# Fitting a nanobody to a DUF2147 protein

A methionine, set in a loop between a leucine and a glycine, offers its flexible, oily side chain at this binding site. It belongs to the target, a DUF2147 domain-containing protein from Methylovirgula sp. 4M-Z18.

Target sequence: MHESGVRRMTRTAFLAAAMTIGFVGAAQAADISGLWLNDDRDAAIEISACGNALCGHIVWLKAPLDAAGKPAQDVNNPDAASRIRPLCGLQVIADLAPQSDGTWDNGHGYDPDSGKSYTLSAQLSGPDTLDLRGYVGMKLMGETETMTRAPKDLPRCKAGAK

Starting nanobody: QVQLVESGGGSVQAGGSLRLSCAASGSTERIIVMGWFRQAPGKEREGVAALDRSKGDYYYADSVKGRFTVSLDNAKNTVYLQMNSLKPEDTALYYCAALVGVPGGKPHRLRAIYWGQGTQVTVSA

Folding the sequences together gives this model.
């Protein structure tokens, strides 16, 4: 009696599945990295890799100074100790994770104008347009802001301007 | 400024029904979305149902689909939650929420979610 070794077919399927995971994450992280101008055209953020997710920092402000002529600060933050943080360089996106459908979700967003935090999702709506949706608890309880690729010549927040 | 007042909570046996109401006052013209959240003891607040005033889009959590219906009376600035076929796991403090945006021809941005004080719903086995 031969042909008793045919029970090995199930083990080959495990090797094929492991090879596909590595490419999807890297490609999605590169798709929305870069410099983005908000829809009010008064701030730009830089989206970049941070671990397995994306982070975002303010890198340009139309009005970088307050009424007293000093660098604008995070004055509406609910944490009093944080209110002295400069807006220039402030992290406003954390943990924005790639999804299998080519979107990003489960991110943490912070809006210094309101001092409010929210859950963040993102989707490209064109090669140079990015829909950022901030929401609380459910996506309908949210609002979408369309970002555009920022001009290359925007003056960036300087390292010493912190 | 937006104020939200909930009513209609109470105790009911499993399989029963309740209708929650939430009346909004203040700067109600800036409300984009109205909806309902709930929080059971020791659990995180979760979204239940919501309705977009301008687009008519709505959302239901999977756990309530087919049993709960959200509706809006724009003239009264009042959102309702009709809760049918209630189960003990629906027991929670139910909060009305309103998303307020920037009005006019400017792009909308998330500014604030206003919350009511909540109304208790208790469903007995």
């Amino acid at each position: 009696m031969h042909e008793s070794g045919v029970r090995r077919m199930t083990r080959t399927a495990f090797l094929a599945a492991a090879m596909t995971i590595g490419f999807v994450g890297a490609a999605q992280a590169a798709d929305i990295s870069g410099l983005w101008l908000n829809d009010d055209r008064d701030a730009a953020i830089e989206i970049s890799a941070c671990g397995n997710a994306l982070c975002g920092h303010i890198v340009w402000l139309k009005a970088p100074l307050d009424a007293a002529g000093k660098p604008a600060q995070d004055v509406n933050n609910p944490d009093a100790a944080s209110r002295i943080r400069p807006l220039c360089g402030l992290q406003v996106i954390a943990d924005l994770a790639p999804q299998s459908d080519g979107t990003w979700d489960n991110g943490h967003g912070y809006d210094p104008d309101s001092g409010k935090s929210y859950t963040l999702s993102a989707q490209l709506s064109g090669p140079d347009t990015l829909d950022l949706r901030g929401y609380v608890g459910m996506k309908l309880m949210g609002e979408t802001e369309t970002m555009t690729r920022a001009p290359k010549d925007l003056p960036r927040c300087k390292a010493g301007a912190k | 400024q937006v104020q939200l007042v909930e009513s209609g909570g109470g105790s009911v046996q499993a399989g029963g029904s309740l209708r929650l109401s939430c009346a909004a006052s203040g700067s109600t013209e800036r409300i984009i979305v109205m909806g309902w959240f709930r929080q059971a003891p020791g659990k995180e607040r979760e979204g239940v149902a919501a309705l977009d005033r301008s687009k008519g889009d709505y959302y239901y959590a999977d756990s309530v689909k087919g049993r709960f219906t959200v509706s809006l009376d724009n003239a009264k600035n009042t959102v309702y939650l009709q809760m049918n076929s209630l189960k003990p796991e629906d027991t929670a403090l139910y909060y009305c929420a309103a998303l307020v945006g920037v009005p006019g021809g400017k792009p909308h941005r998330l500014r604030a979610i206003y919350w009511g004080q909540g109304t208790q719903v208790t469903v007995s086995a």

Every structure and outcome here is a computer prediction, with no bench measurement behind it. Numbering runs sequentially along each chain, without an antibody scheme. Each round makes substitutions in the working design, the best binder so far, which carries on unchanged unless a variant replaces it.

## Round 1

Q: Binder G35 in CDR1 grazes target M141, Y59 in CDR2 lies against M138 and L140, and L99 in CDR3 meets M141 and G142. What does G35I/Y59I/L99W do?

A: It is expected to hurt badly, and no reliable complex emerges. Added bulk at 35 and 99 may crowd target M141, though the loss of the binder's tyrosine could also matter.

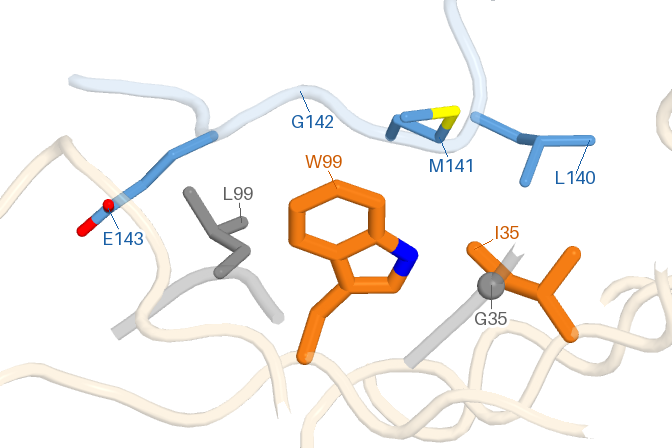
L99W and G35I near target M141 and G142, with old side chains gray, new ones orange and target residues blue. Throughout, dashed lines are the polar contacts of just the one model drawn; the description keeps to bonds found in a majority of the models.

## Round 2

Q: In CDR3, binder R109 makes a backbone hydrogen bond to target E143, and L110 rests on Y118 and G134. How does R109K/L110Q fare?

A: Predicted binding is about unchanged. The backbone bond survives, Q110 finds no lasting partner, and binder K106 gains salt bridges to target D42 and D113, perhaps offsetting the lost leucine packing.

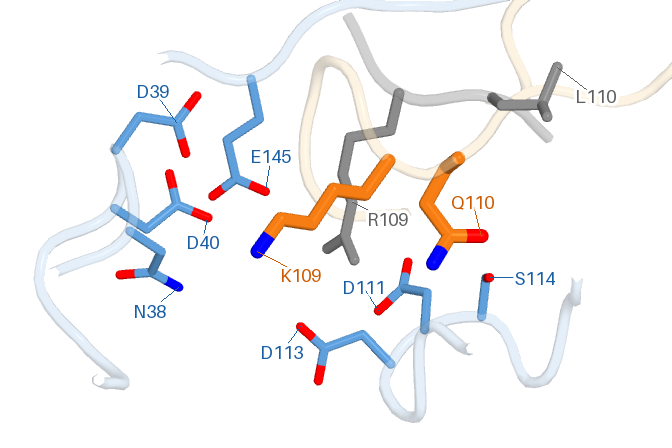
L110Q and R109K near target D40, D111 and D113, with the old binder overlaid on the new pose.

## Round 3

Q: Binder R111 in CDR3 skims target D113, S114 and K116, while A112 has no regular partner. What follows from R111W/A112D?

A: The pair is expected to help and enters the working design. W111 spreads over target Y118, G134, V136 and E143, and D112 forms a salt bridge with K116, although binder L110 leaves G134. A broad ring plausibly suits the flat surface around a glycine, and an acid complements the lysine.

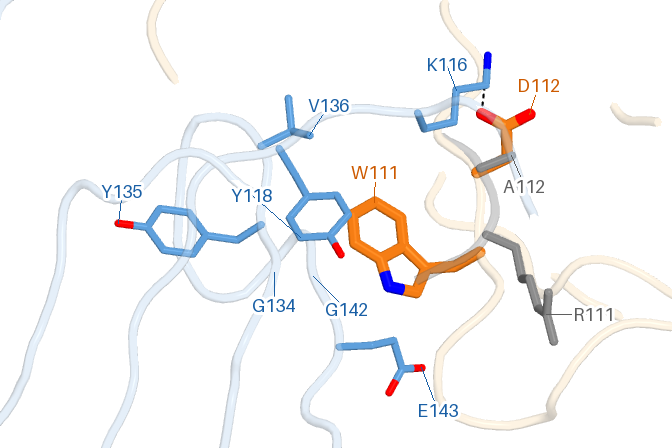
R111W and A112D with target K116, Y118, G134, V136 and E143.

## Round 4

Q: Binder I32 in CDR1 brushes target E143, A50 in CDR2 sits against M138, and L110 now only grazes D111 and S114. What about I32F/A50V/L110S?

A: A large loss of binding is predicted, with no trustworthy pose. Branched valine may fit poorly beside target M138, but the three substitutions cannot be separated.

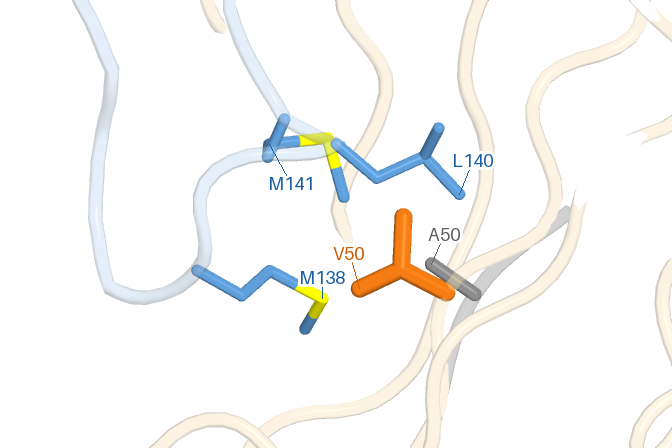
A50V near target M138, L140 and M141, overlaid on the earlier pose.

## Round 5

Q: Binder Y59 covers target M138 and L140, and R109 now forms a salt bridge with E145. How does Y59N/R109I compare?

A: It is expected to hurt. Both new residues keep their neighbours, but isoleucine cannot pair with a charge, a likely cost. Binder F37 and A50 also lose target M138, with A50 shifting to L140 and M141.

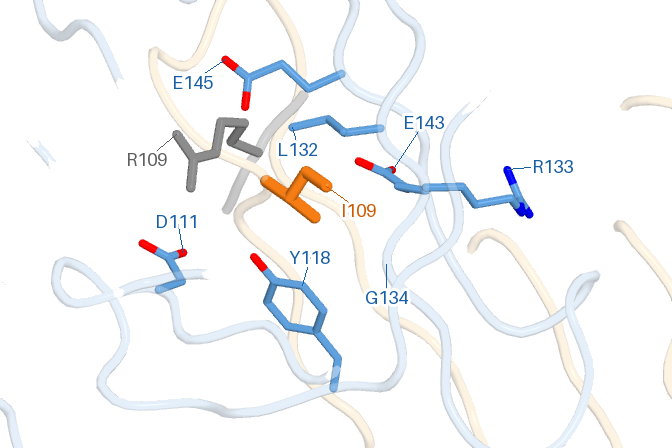
R109I near target D111, E143 and E145.

## Round 6

Q: Binder D57 in CDR2 just reaches target L140, and D112 pairs with K116. What is the effect of D57I/D112K?

A: The prediction is that this hurts. I57 settles against target L140, but K112 holds on to nothing. Putting a positive charge where an acid met target K116 probably outweighs the extra hydrophobic contact.

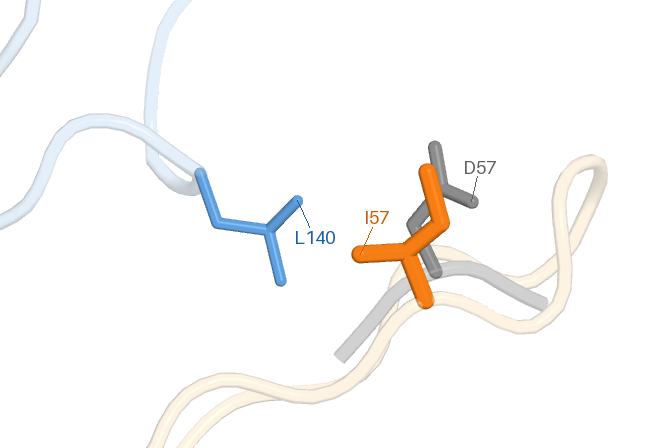
D57I beside target L140.

## Round 7

Q: In CDR3, binder K106 lightly touches target D40 and D113, and H108 hydrogen-bonds to D39. What comes of K106P/H108K?

A: Little difference is expected. P106 leans on target D40, while K108 has no persistent contact. The histidine's bond seems dispensable, or else the proline compensates.

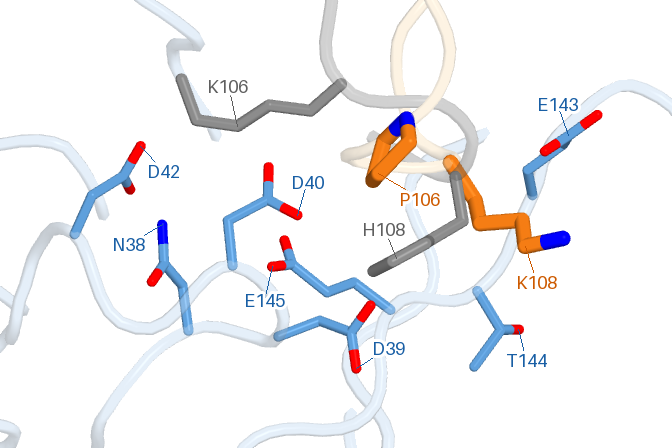
H108K and K106P near target D39, D40 and D42.

## Round 8

Q: Binder Y59 lies on target M138 and L140, with K106 at the fringe of D40 and D113. Where does Y59E/K106R leave things?

A: Modelled binding stays roughly level. E59 keeps the packing and hydrogen-bonds to the backbone of target K139 and L140, while R106 forms a salt bridge with D40. Binder F37 and A50 lose M138 as A50 moves to L140 and M141, so gains and losses may cancel.

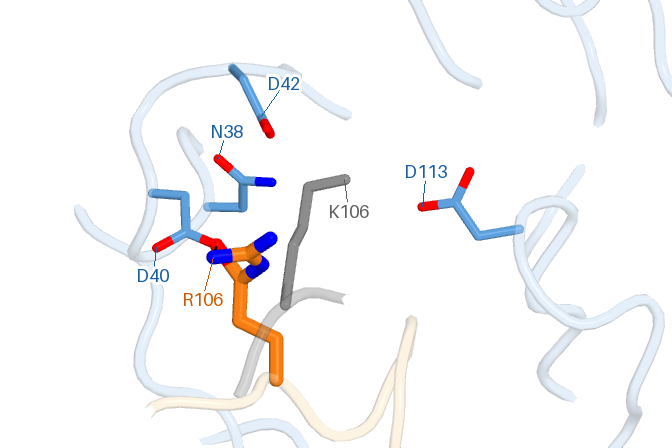
K106R near target D40, D42 and D113.

## Round 9

Q: Binder W111 covers target Y118, G134, V136 and E143, and binder I113 in CDR3 touches V136 and M141. What happens with W111V/I113W?

A: This is expected to hurt severely, leaving no credible docked structure. Valine probably cannot cover the tryptophan's patch, and a large ring at binder position 113 may not fit.

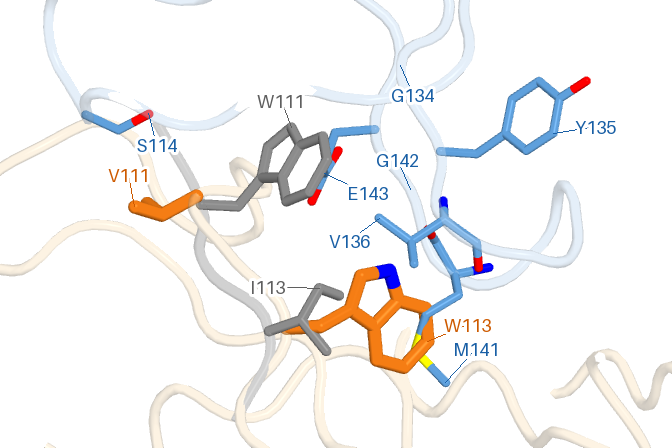
W111V and I113W near target G134, V136 and M141, overlaid on the earlier pose.

## Round 10

Q: Binder A50 adjoins target M138, and W111 spans the strand surface around G134. How does A50S/W111S turn out?

A: Predicted binding falls sharply. S50 still meets target M138, but S111 merely brushes K116, and a new backbone hydrogen bond from binder H108 to E143 does not make up for it. Losing the ring is the likelier cause.

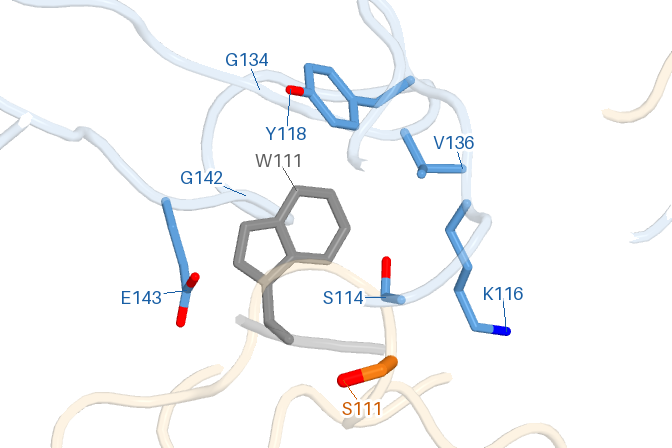
W111S with target K116, Y118, G134 and V136.

## Round 11

Q: Binder G104 in CDR3 has no stable target contact, and H108 hydrogen-bonds to target D39. What does G104L/H108K bring?

A: It is expected to help, and the working design takes both substitutions. Neither new side chain engages the target steadily, yet binder R109 gains a salt bridge to target D113 and W111 reaches G142. The loop may be repositioned, but direct contacts do not explain the gain.

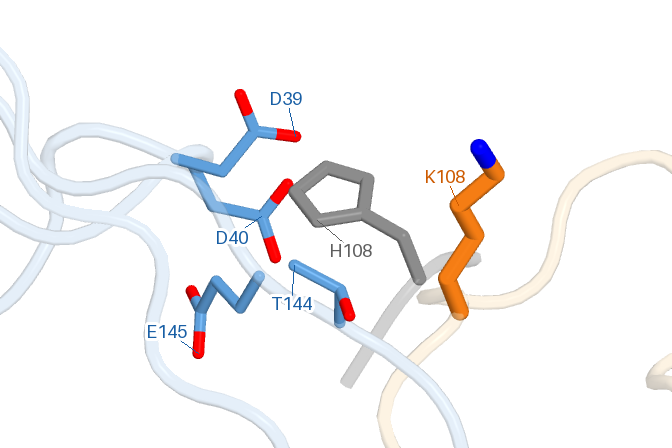
H108K near target D39, D40 and E145.

## Round 12

Q: Binder R109 now makes salt bridges with target D40 and D113, and L110 rests on D113 and S114. What does R109P/L110S do?

A: The two together are expected to hurt. Both new residues only skim target E143, though binder W111 picks up V136. Proline removes the charge pairing and restricts the backbone, either of which could contribute.

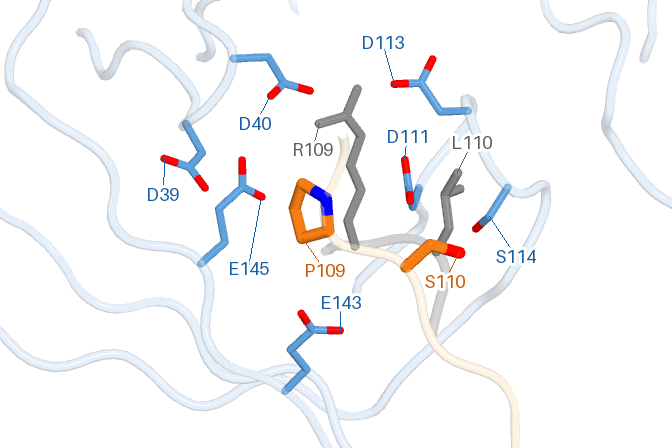
R109P and L110S near target D40, D113, S114 and E143.

## Round 13

Q: Binder G35 lies just within reach of target M141, and A50 meets M138. How does G35W/A50M fare?

A: Heavy damage to binding is predicted, and the nanobody finds no dependable placement. Both side chains grow considerably, and the target's methionines may already occupy the space they need.

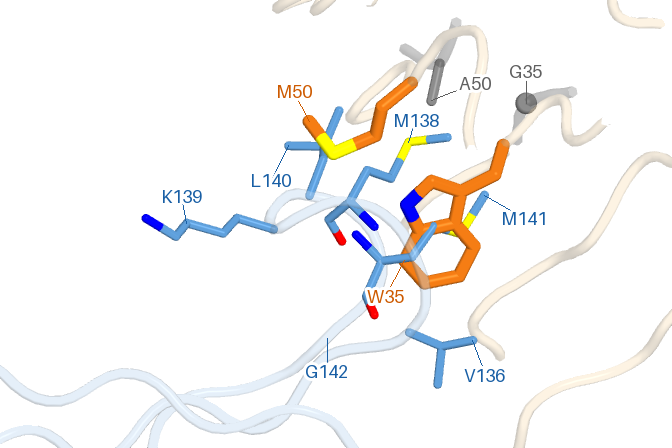
A50M and G35W near target M138, L140 and M141, overlaid on the earlier pose.

## Round 14

Q: Binder L110 contacts target D113 and S114, while W111 lies over G134, G142 and E143. What follows from L110Y/W111Y?

A: This is expected to hurt. Y110 shifts to target S114 and K116, and Y111 keeps E143 and makes a backbone hydrogen bond to Y118. Binder K108 pairs with target D113, but R109 loses its salt bridges and W115 leaves V136. Tyrosine's smaller ring may seat the loop less well.

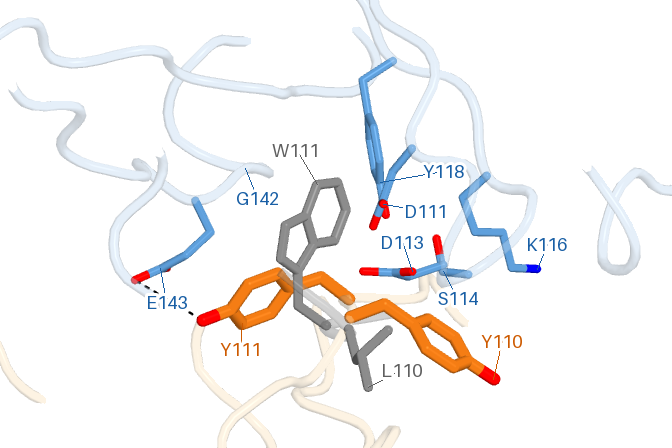
W111Y and L110Y with target S114, K116, Y118 and E143.

## Round 15

Q: Binder G35 grazes target M141, and L99 nestles against M141 and G142. What is the effect of G35A/L99F?

A: Binding is expected to suffer greatly, with no convincing complex. As in round 1, both positions grow together, which suggests tight space around target M141 without showing which substitution is responsible.

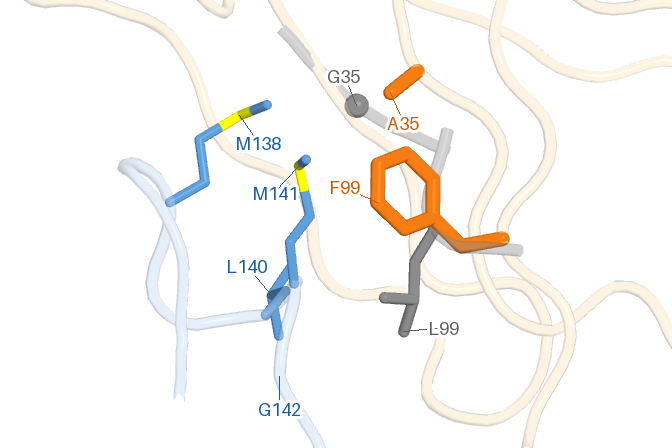
L99F and G35A near target M141 and G142.

## Round 16

Q: Binder A50 sits by target M138, and R109 pairs with D40 and D113. What comes of A50Y/R109Y?

A: It is expected to hurt a great deal, and the pose is too uncertain to read. A ring at 50 may collide with the target's methionine loop, while tyrosine at 109 gives up the positive charge.

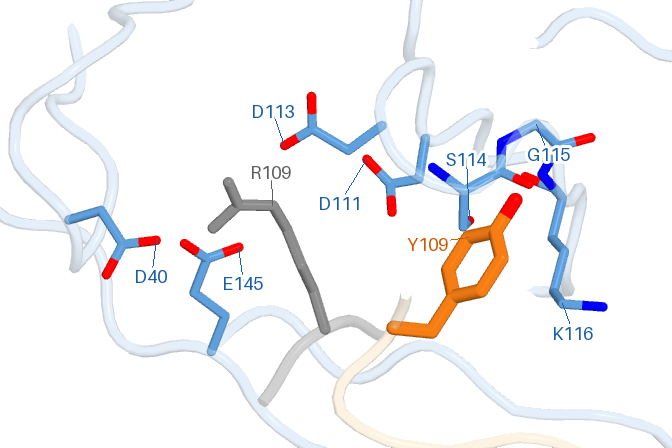
R109Y near target D40, D111 and D113, overlaid on the earlier pose.

## Round 17

Q: Binder Y59 leans on target M138, with R109 bridging to D40 and D113. How does Y59W/R109N compare?

A: Weaker binding is predicted. W59 retains target M138 and N109 hydrogen-bonds to D111 and D113, while binder W115 loses V136. Neutral hydrogen bonds seem a poor replacement for salt bridges in this acidic patch.

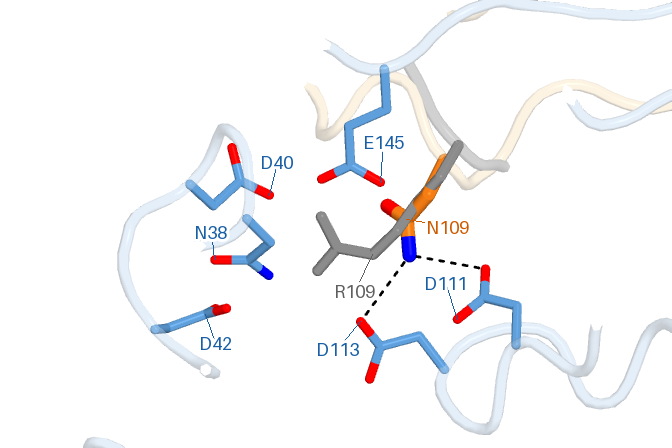
R109N among target D40, D111 and D113.

## Round 18

Q: Binder V33 in CDR1 contacts target L140 and M141, D52 in CDR2 brushes L140, and binder I113 touches V136. What does V33A/D52R/I113V do?

A: The set is expected to help and joins the working design. R52 lies along target L140, hydrogen-bonds to the L140 and G142 backbone, and forms a salt bridge with E143, despite the like charge of nearby R133. A33 loosens its contacts, perhaps making room, and V113 keeps V136. Binder R109 also gains target D111, and W111 regains Y118. The arginine is a plausible contributor, but it is not tested alone.

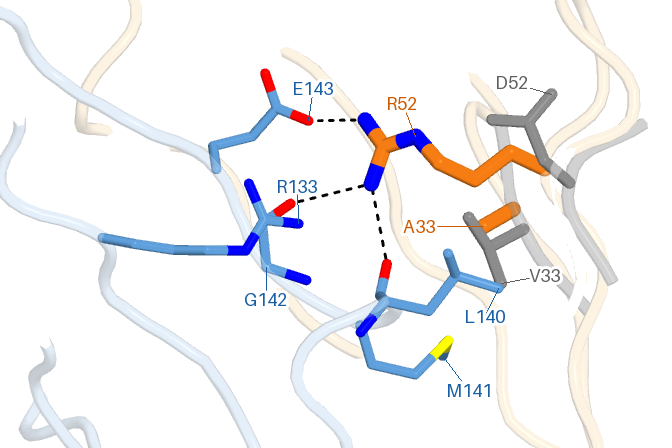
D52R and V33A with target R133, L140, G142 and E143.

## What this target wants

The best design overall carries V33A/D52R/G104L/H108K/R111W/A112D/I113V. It has a confidently modelled interface and is predicted to bind far better than the start.

Final nanobody: QVQLVESGGGSVQAGGSLRLSCAASGSTERIIAMGWFRQAPGKEREGVAALRRSKGDYYYADSVKGRFTVSLDNAKNTVYLQMNSLKPEDTALYYCAALVGVPLGKPKRLWDVYWGQGTQVTVSA

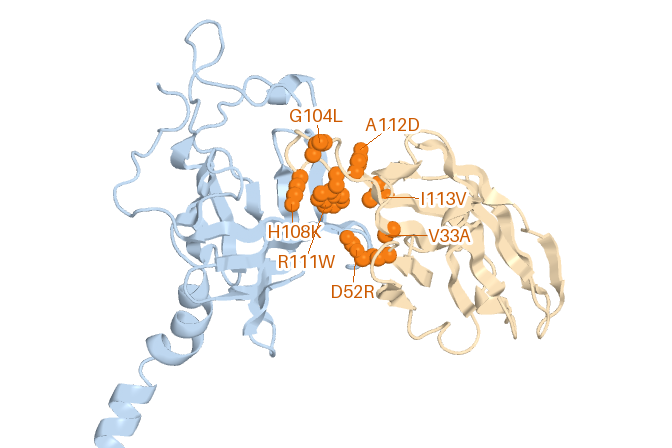
The final complex, with the target pale blue, the binder pale orange and side chains that differ from the start as orange spheres.

The predictions favor a close hydrophobic fit around target V136, M138, L140 and M141, supplied by binder framework residues F37 and W115 together with A50, Y59, L99 and V113. Position 59 has some latitude, since glutamate is tolerated alongside K106R. Next to this patch, they favor tryptophan at binder 111, lying across the target strands from Y118 to E143.

Around that core, they favor complementary charges: a basic side chain at binder 109 for target D40, D42, D111 and D113, an acid at binder 112 for target K116, and arginine at binder 52 for target E143 and the neighbouring backbone. Binder L110 rests on target D113 and S114, while L104 and K108 may act indirectly.

They disfavor enlarging binder G35, A50 or L99, shrinking W111, neutralizing R109 and reversing the charge of D112. Because every substitution comes with at least one other, each preference remains an inference from combinations.